The target is a DUF488 domain-containing protein from Clostridia.

Target sequence: MLKVYTAPMNYNGDKKTLDVTVKSGEETFAPTWAMVMKTKKGEMSWAEYKKKYYEKMRESYRQNRERWQDLLEQEEIVLLCYCSSPESCHRRLLADMLVEAGAEYRGELAGGSEGNSNSRSNM

Starting nanobody, numbered sequentially along the chain: EVKLVESGGGLVQPGGSLRLSCAASGSITRLSLMGWYRQTPGKQRDLVADILGNVFLAYGDSVKGRFTISRDNTKNTVYLQMNSLKPEDTAVYYCYGLSYDNQHYWGQGTQVTVSS

Every structure and binding effect described here is computed, not measured.

The first trial makes the replacement L98K in CDR3, where the leucine has no lasting contact with the target. The model expects binding to rise sharply. The lysine forms a salt bridge with the target's E73, so the gain probably comes from giving an idle position a charged partner. This design becomes the template, the best so far, on which further trials are built and judged.

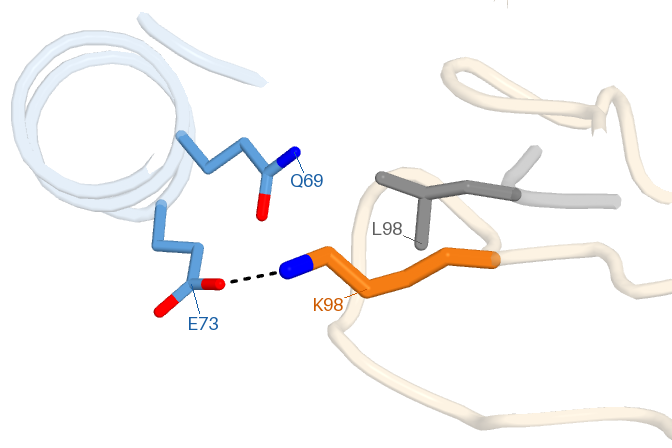
L98K beside the target's Q69 and E73, with the old side chain gray, the new one orange and target residues blue. These views use one predicted model apiece and draw its polar contacts as dashes; the text goes by what most predictions agree on, which may be fewer bonds.

A58L enlarges a CDR2 alanine that lies against the target's Y61 and R65. The mutant should bind less avidly than the template. The leucine meets the target's R62 and R65, while the binder's L47 loses R65. The extra bulk seems to disturb its neighbors, and the alanine stays.

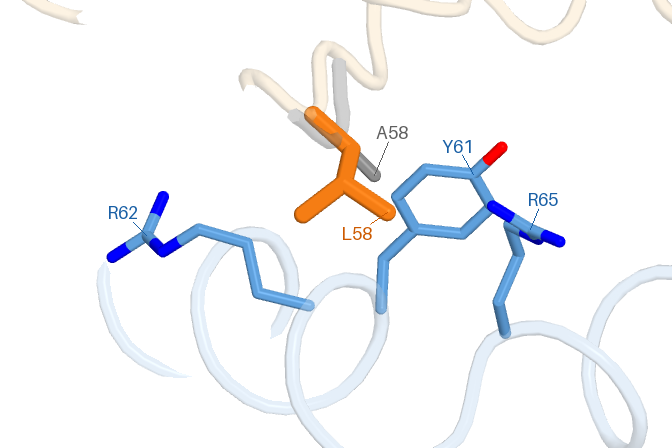
A58L with the target's Y61, R62 and R65.

L33M+F56Y+Y100M changes all three loops. L33 grazes the target's Y61 and Q69, F56 nestles among its M57, R58, Y61, W68, M97 and A101, and Y100 rests on its G102. Predicted binding worsens, and the set is dropped. M33 touches Q69 and M100 keeps G102, but Y56 holds only R58, Y61 and M97. That shrunken contact is a plausible cause, though this trial cannot separate the replacements.

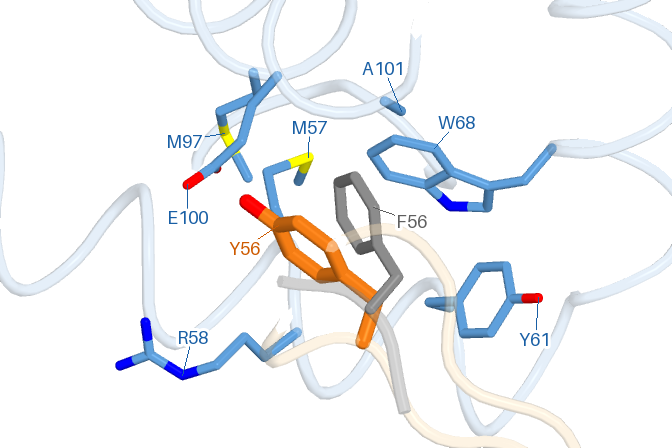
F56Y with the target's M57, R58, Y61, W68, M97, E100 and A101.

S32R+L33V+F56L revisits L33 and F56 and adds CDR1's S32, which only brushes the target's A101. With these in the sequence, modelled affinity is about unchanged. R32 hydrogen-bonds to the backbone of the target's L72, V33 touches Q69, and L56 keeps R58, Y61, W68 and M97. Gains and losses may cancel, and the template stands.

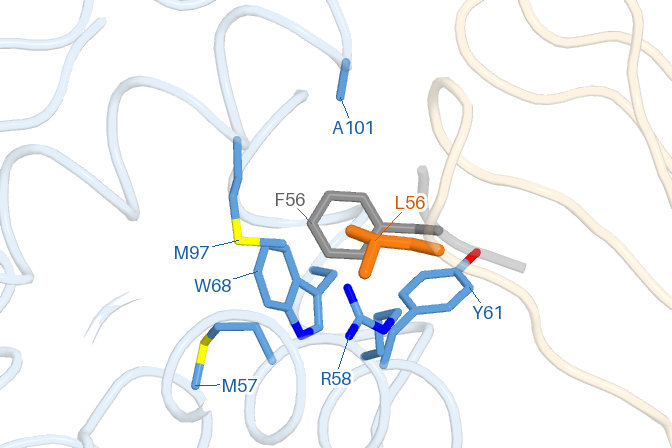
F56L with the target's M57, R58, Y61, W68, M97 and A101.

Y100S removes the CDR3 ring that rests on the target's G102. The binder is predicted to outperform the template. S100 makes a backbone-to-backbone hydrogen bond with the target's M1, and the binder's D50 gains contacts with R65 and Q69. A smaller side chain may let the main chains approach each other. The serine is carried forward.

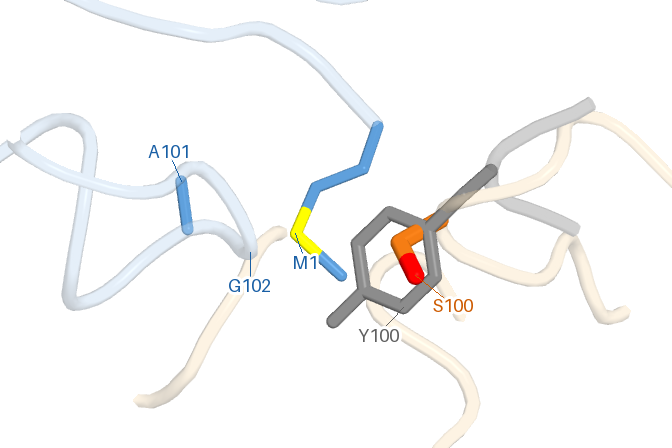
Y100S with the target's M1, A101 and G102.

For A58I, at the alanine beside the target's Y61 and R65, the model expects binding to fall steeply. The isoleucine touches both and adds R62, but the binder's D50 loses its hydrogen bond to Q69. As with leucine, crowding is the likely problem, perhaps aggravated by branching close to the backbone. It is discarded.

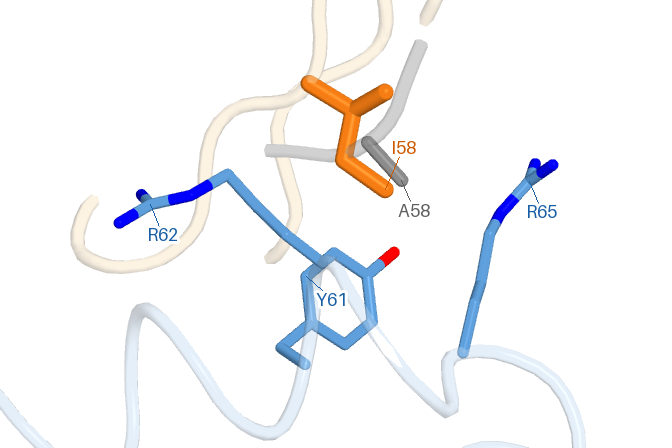
A58I with the target's Y61, R62 and R65.

F56E puts an acid in place of the CDR2 ring lying among the target's M57, R58, Y61, W68 and M97. The mutant should bind far less avidly than the template and is not kept. The model cannot place it reliably, so its contacts are unknown. Burying a charge in this largely hydrophobic patch is presumably costly, even with R58 nearby.

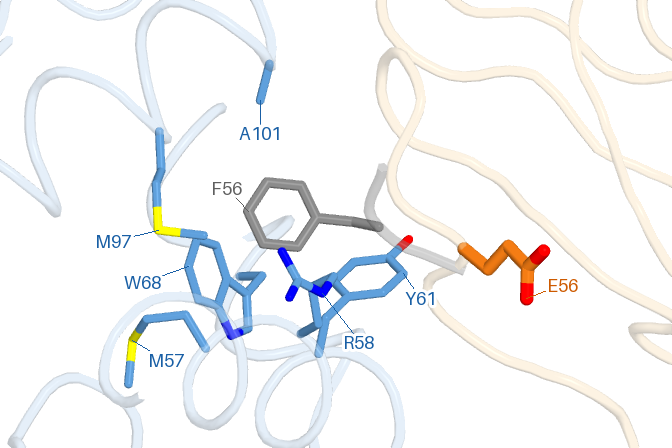
F56E laid onto the earlier design's pose, with the target's M57, R58, Y61, W68, M97 and A101.

V55I+S100V alters a CDR2 valine that skims the target's R58 and the serine bonded to its M1. Predicted binding improves. I55 lies against the target's E100, while V100 keeps the backbone bond and recovers contact with G102. Either addition of nonpolar surface could be responsible, and both enter the template.

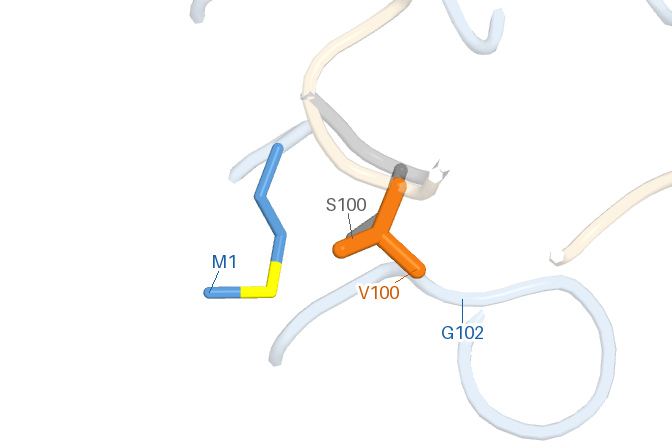
S100V with the target's M1 and G102.

R30F+F56R replaces a CDR1 arginine that has no stable contact, together with the ring in the hydrophobic patch. Once both are present, computed affinity is much lower, and the template is retained. No trustworthy pose emerges. A charge at 56, this time one matching the target's R58, is the natural suspect, but R30F may contribute.

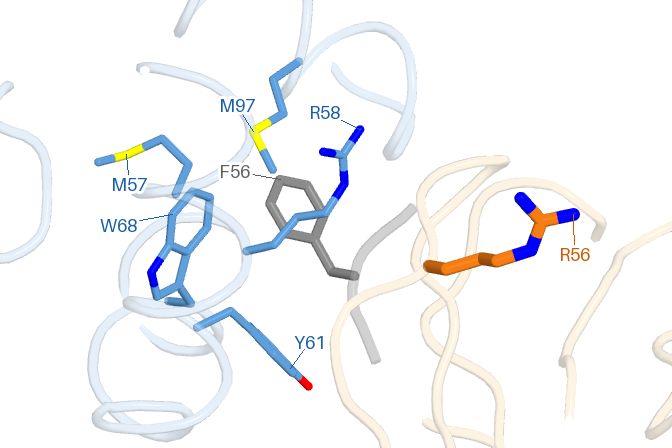
F56R with the target's M57, R58, Y61, W68 and M97.

In S32A+G53Q+I55L, S32 sits at the fringe of the target's A101 and G102, CDR2's G53 skirts its E100 and A101, and I55 touches E100. The binder is expected to perform like the template. Q53 reaches A101 and L55 adds M97, but the binder's N54 and D50 lose hydrogen bonds to E100 and Q69, respectively. The trade appears even, and nothing is adopted.

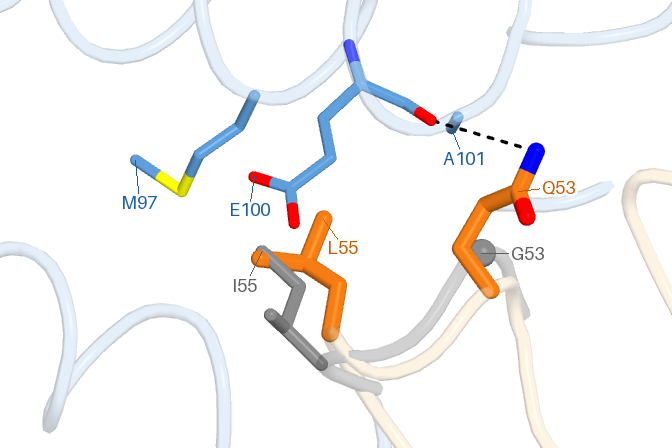
I55L and G53Q with the target's M97, E100 and A101.

G53I+D101S changes that glycine along with a CDR3 aspartate in faint contact with the target's M1. The model expects a large drop in binding, so neither is kept. I53 presses on the target's E100 and A101, and S101 makes no lasting contact. The binder's L52 loses A101, while L33 and D50 lose contacts with Q69. The branched residue may displace CDR2, though its effect is not isolated.

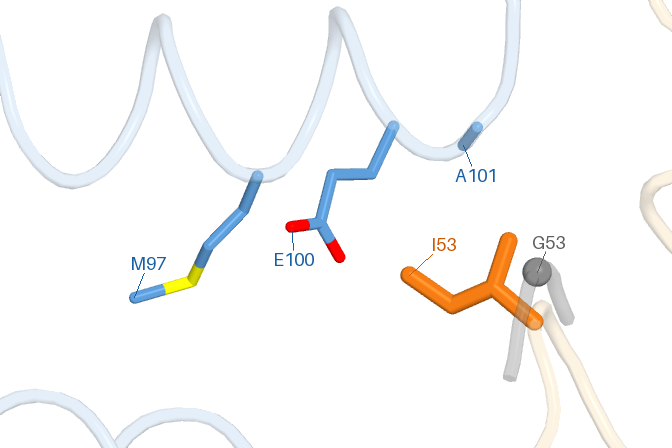
G53I with the target's M97, E100 and A101.

L52W enlarges a CDR2 leucine that spans the target's Y61, L72 and A101. The mutant should bind about as the template does. The tryptophan keeps all three, adds Q69 and hydrogen-bonds to Y61, but the binder's L33, N54 and V100 each lose a contact. There seems to be room for a large hydrophobic group without net benefit, so leucine remains.

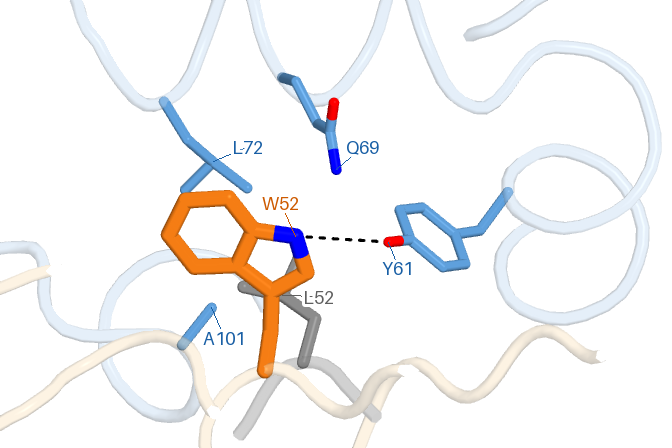
L52W with the target's Y61, Q69, L72 and A101.

With D101V, at the aspartate grazing the target's M1, predicted binding holds. The valine makes equally little contact, suggesting that this position contributes little. The template is unchanged.

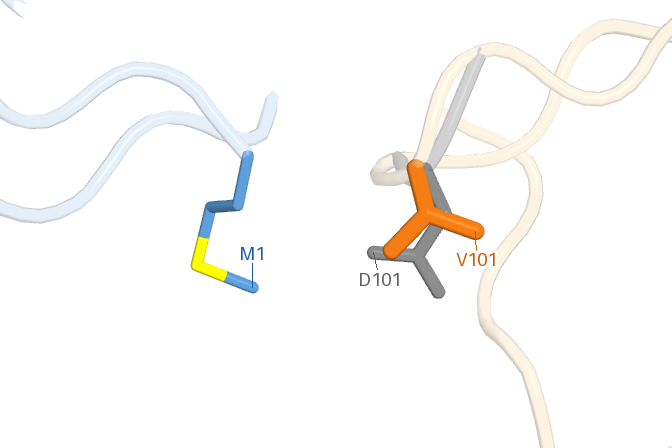
D101V with the target's M1.

L33M+L52A+G53N involves L33, which now rests on the target's Q69, L52 across its Y61, L72 and A101, and G53 near its E100 and A101. With all three in place, modelled affinity is far lower. A52 has no stable contact, and M33 and N53 only brush the surface. Emptying the leucine's space probably matters, although the others may share the blame. All three are dropped.

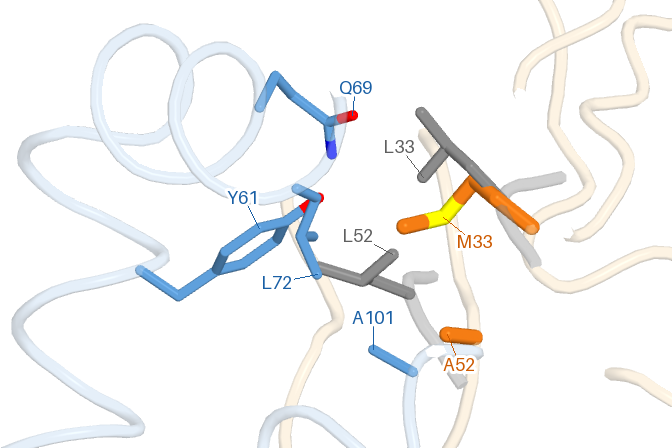
L52A and L33M with the target's Y61, Q69, L72 and A101.

F56Y, now alone, adds a hydroxyl to the ring among the target's M57, R58, Y61, W68 and M97. The binder is predicted to underperform the template by a wide margin and is set aside. The tyrosine again loses M57 and W68. Its hydroxyl probably cannot be accommodated in the nonpolar part of the patch, which could also explain the earlier result for L33M+F56Y+Y100M.

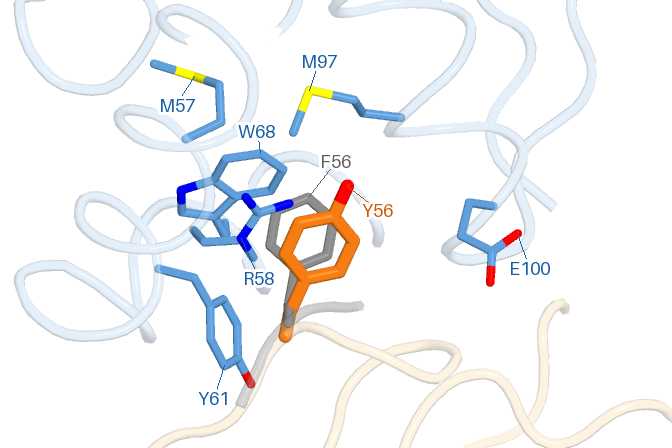
F56Y with the target's M57, R58, Y61, W68, M97 and E100.

For L52D, at the leucine touching the target's Y61, L72 and A101, the model expects binding to fall. The aspartate keeps A101 and hydrogen-bonds to Q69 but gives up Y61 and L72, and the binder's D50 loses its own bond to Q69. A polar contact appears a poor substitute for hydrophobic cover here, and leucine stays.

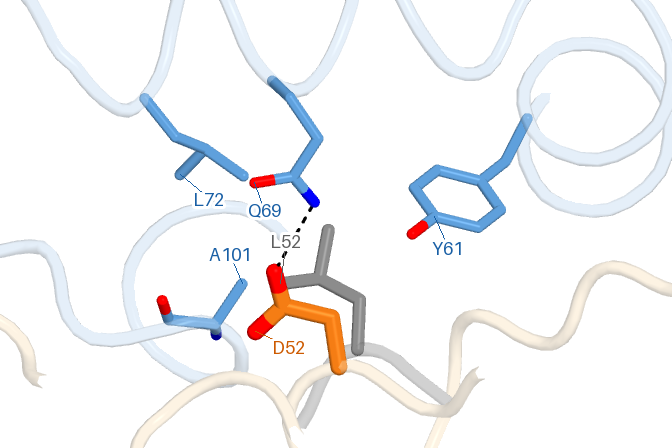
L52D with the target's Y61, Q69, L72 and A101.

A58G strips away the methyl group that touches the target's Y61. The mutant should bind much as the template does, and it is not adopted. The glycine only skims Y61 and R65, and the binder's Y37 loses a hydrogen bond to R65. Given the leucine and isoleucine results, smallness seems to matter more here than contact.

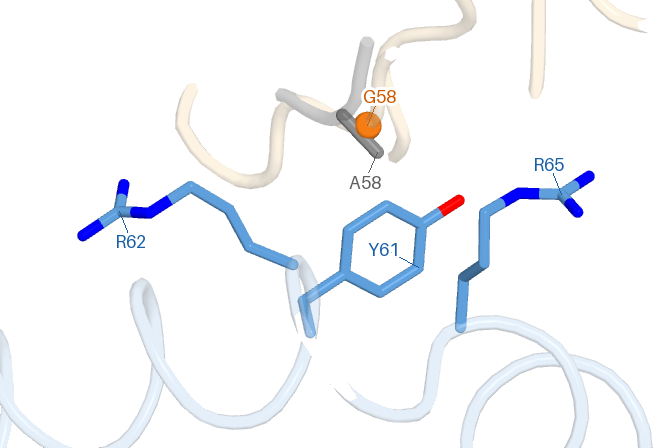
A58G with the target's Y61, R62 and R65.

R30V+N54S+F56L combines the noncontacting R30, the N54 that hydrogen-bonds to the target's E100, and F56 in the hydrophobic patch. Predicted binding improves, and all three are kept. V30 remains out of contact, S54 preserves the bonds to E100, and L56 holds R58, Y61, W68 and M97. The binder's L52 gains W68 and its N102 bonds to the backbone of E73, while Y37 loses R65 and I55 loses E100. The interface may settle more closely, but no single replacement can be credited.

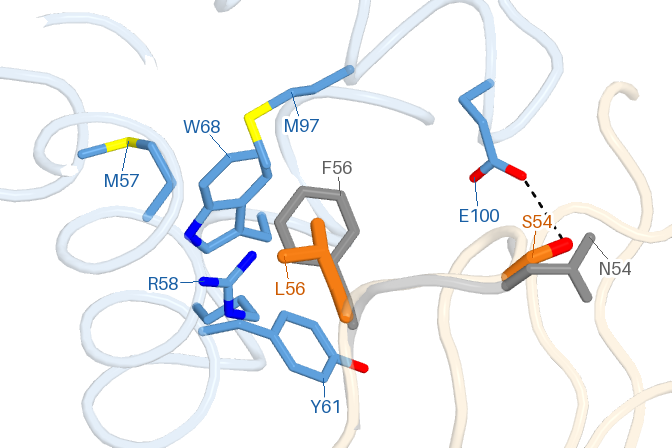
F56L and N54S with the target's M57, R58, Y61, W68, M97 and E100.

That design is the best overall, carrying R30V+N54S+V55I+F56L+L98K+Y100V relative to the start. It is predicted to bind far better than the starting nanobody, with a confidently modelled interface.

Final sequence: EVKLVESGGGLVQPGGSLRLSCAASGSITVLSLMGWYRQTPGKQRDLVADILGSILLAYGDSVKGRFTISRDNTKNTVYLQMNSLKPEDTAVYYCYGKSVDNQHYWGQGTQVTVSS

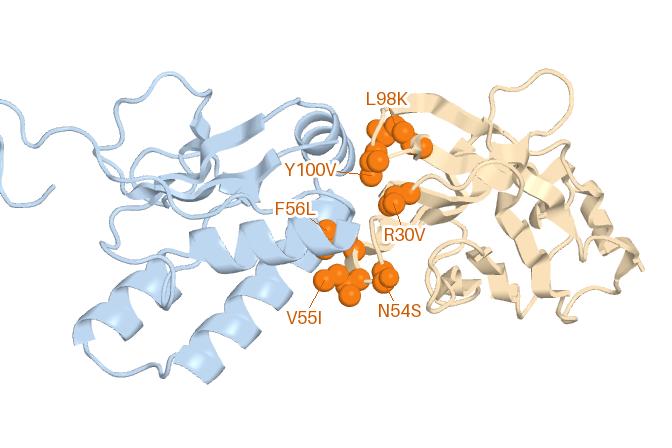
The final complex, with the target pale blue, the binder pale orange and side chains that differ from the start as orange spheres.

The predictions favor a hydrophobic center supplied by CDR2. Binder position 56 suits phenylalanine or, in the combinations tried, leucine against the target's R58, Y61, W68 and M97. Position 52 needs a substantial hydrophobic side chain, leucine or tryptophan, over Y61, L72 and A101. Position 58 should stay as small as alanine or glycine.

Around that center, the model favors polar partners. The clearest is lysine at binder position 98, paired with the target's E73. In the final design, the binder's D50 forms a salt bridge with R65 and hydrogen bonds with Y61 and Q69, while S54 and the framework's K75 engage the target's E100. Binder position 100 does well with a compact serine or valine whose backbone bonds to the target's M1.

The predictions argue against a charge or hydroxyl at binder position 56, an acid at 52 and bulk at 58. Alanine at 52 and isoleucine at 53 are also suspect, although each was tried only alongside other replacements.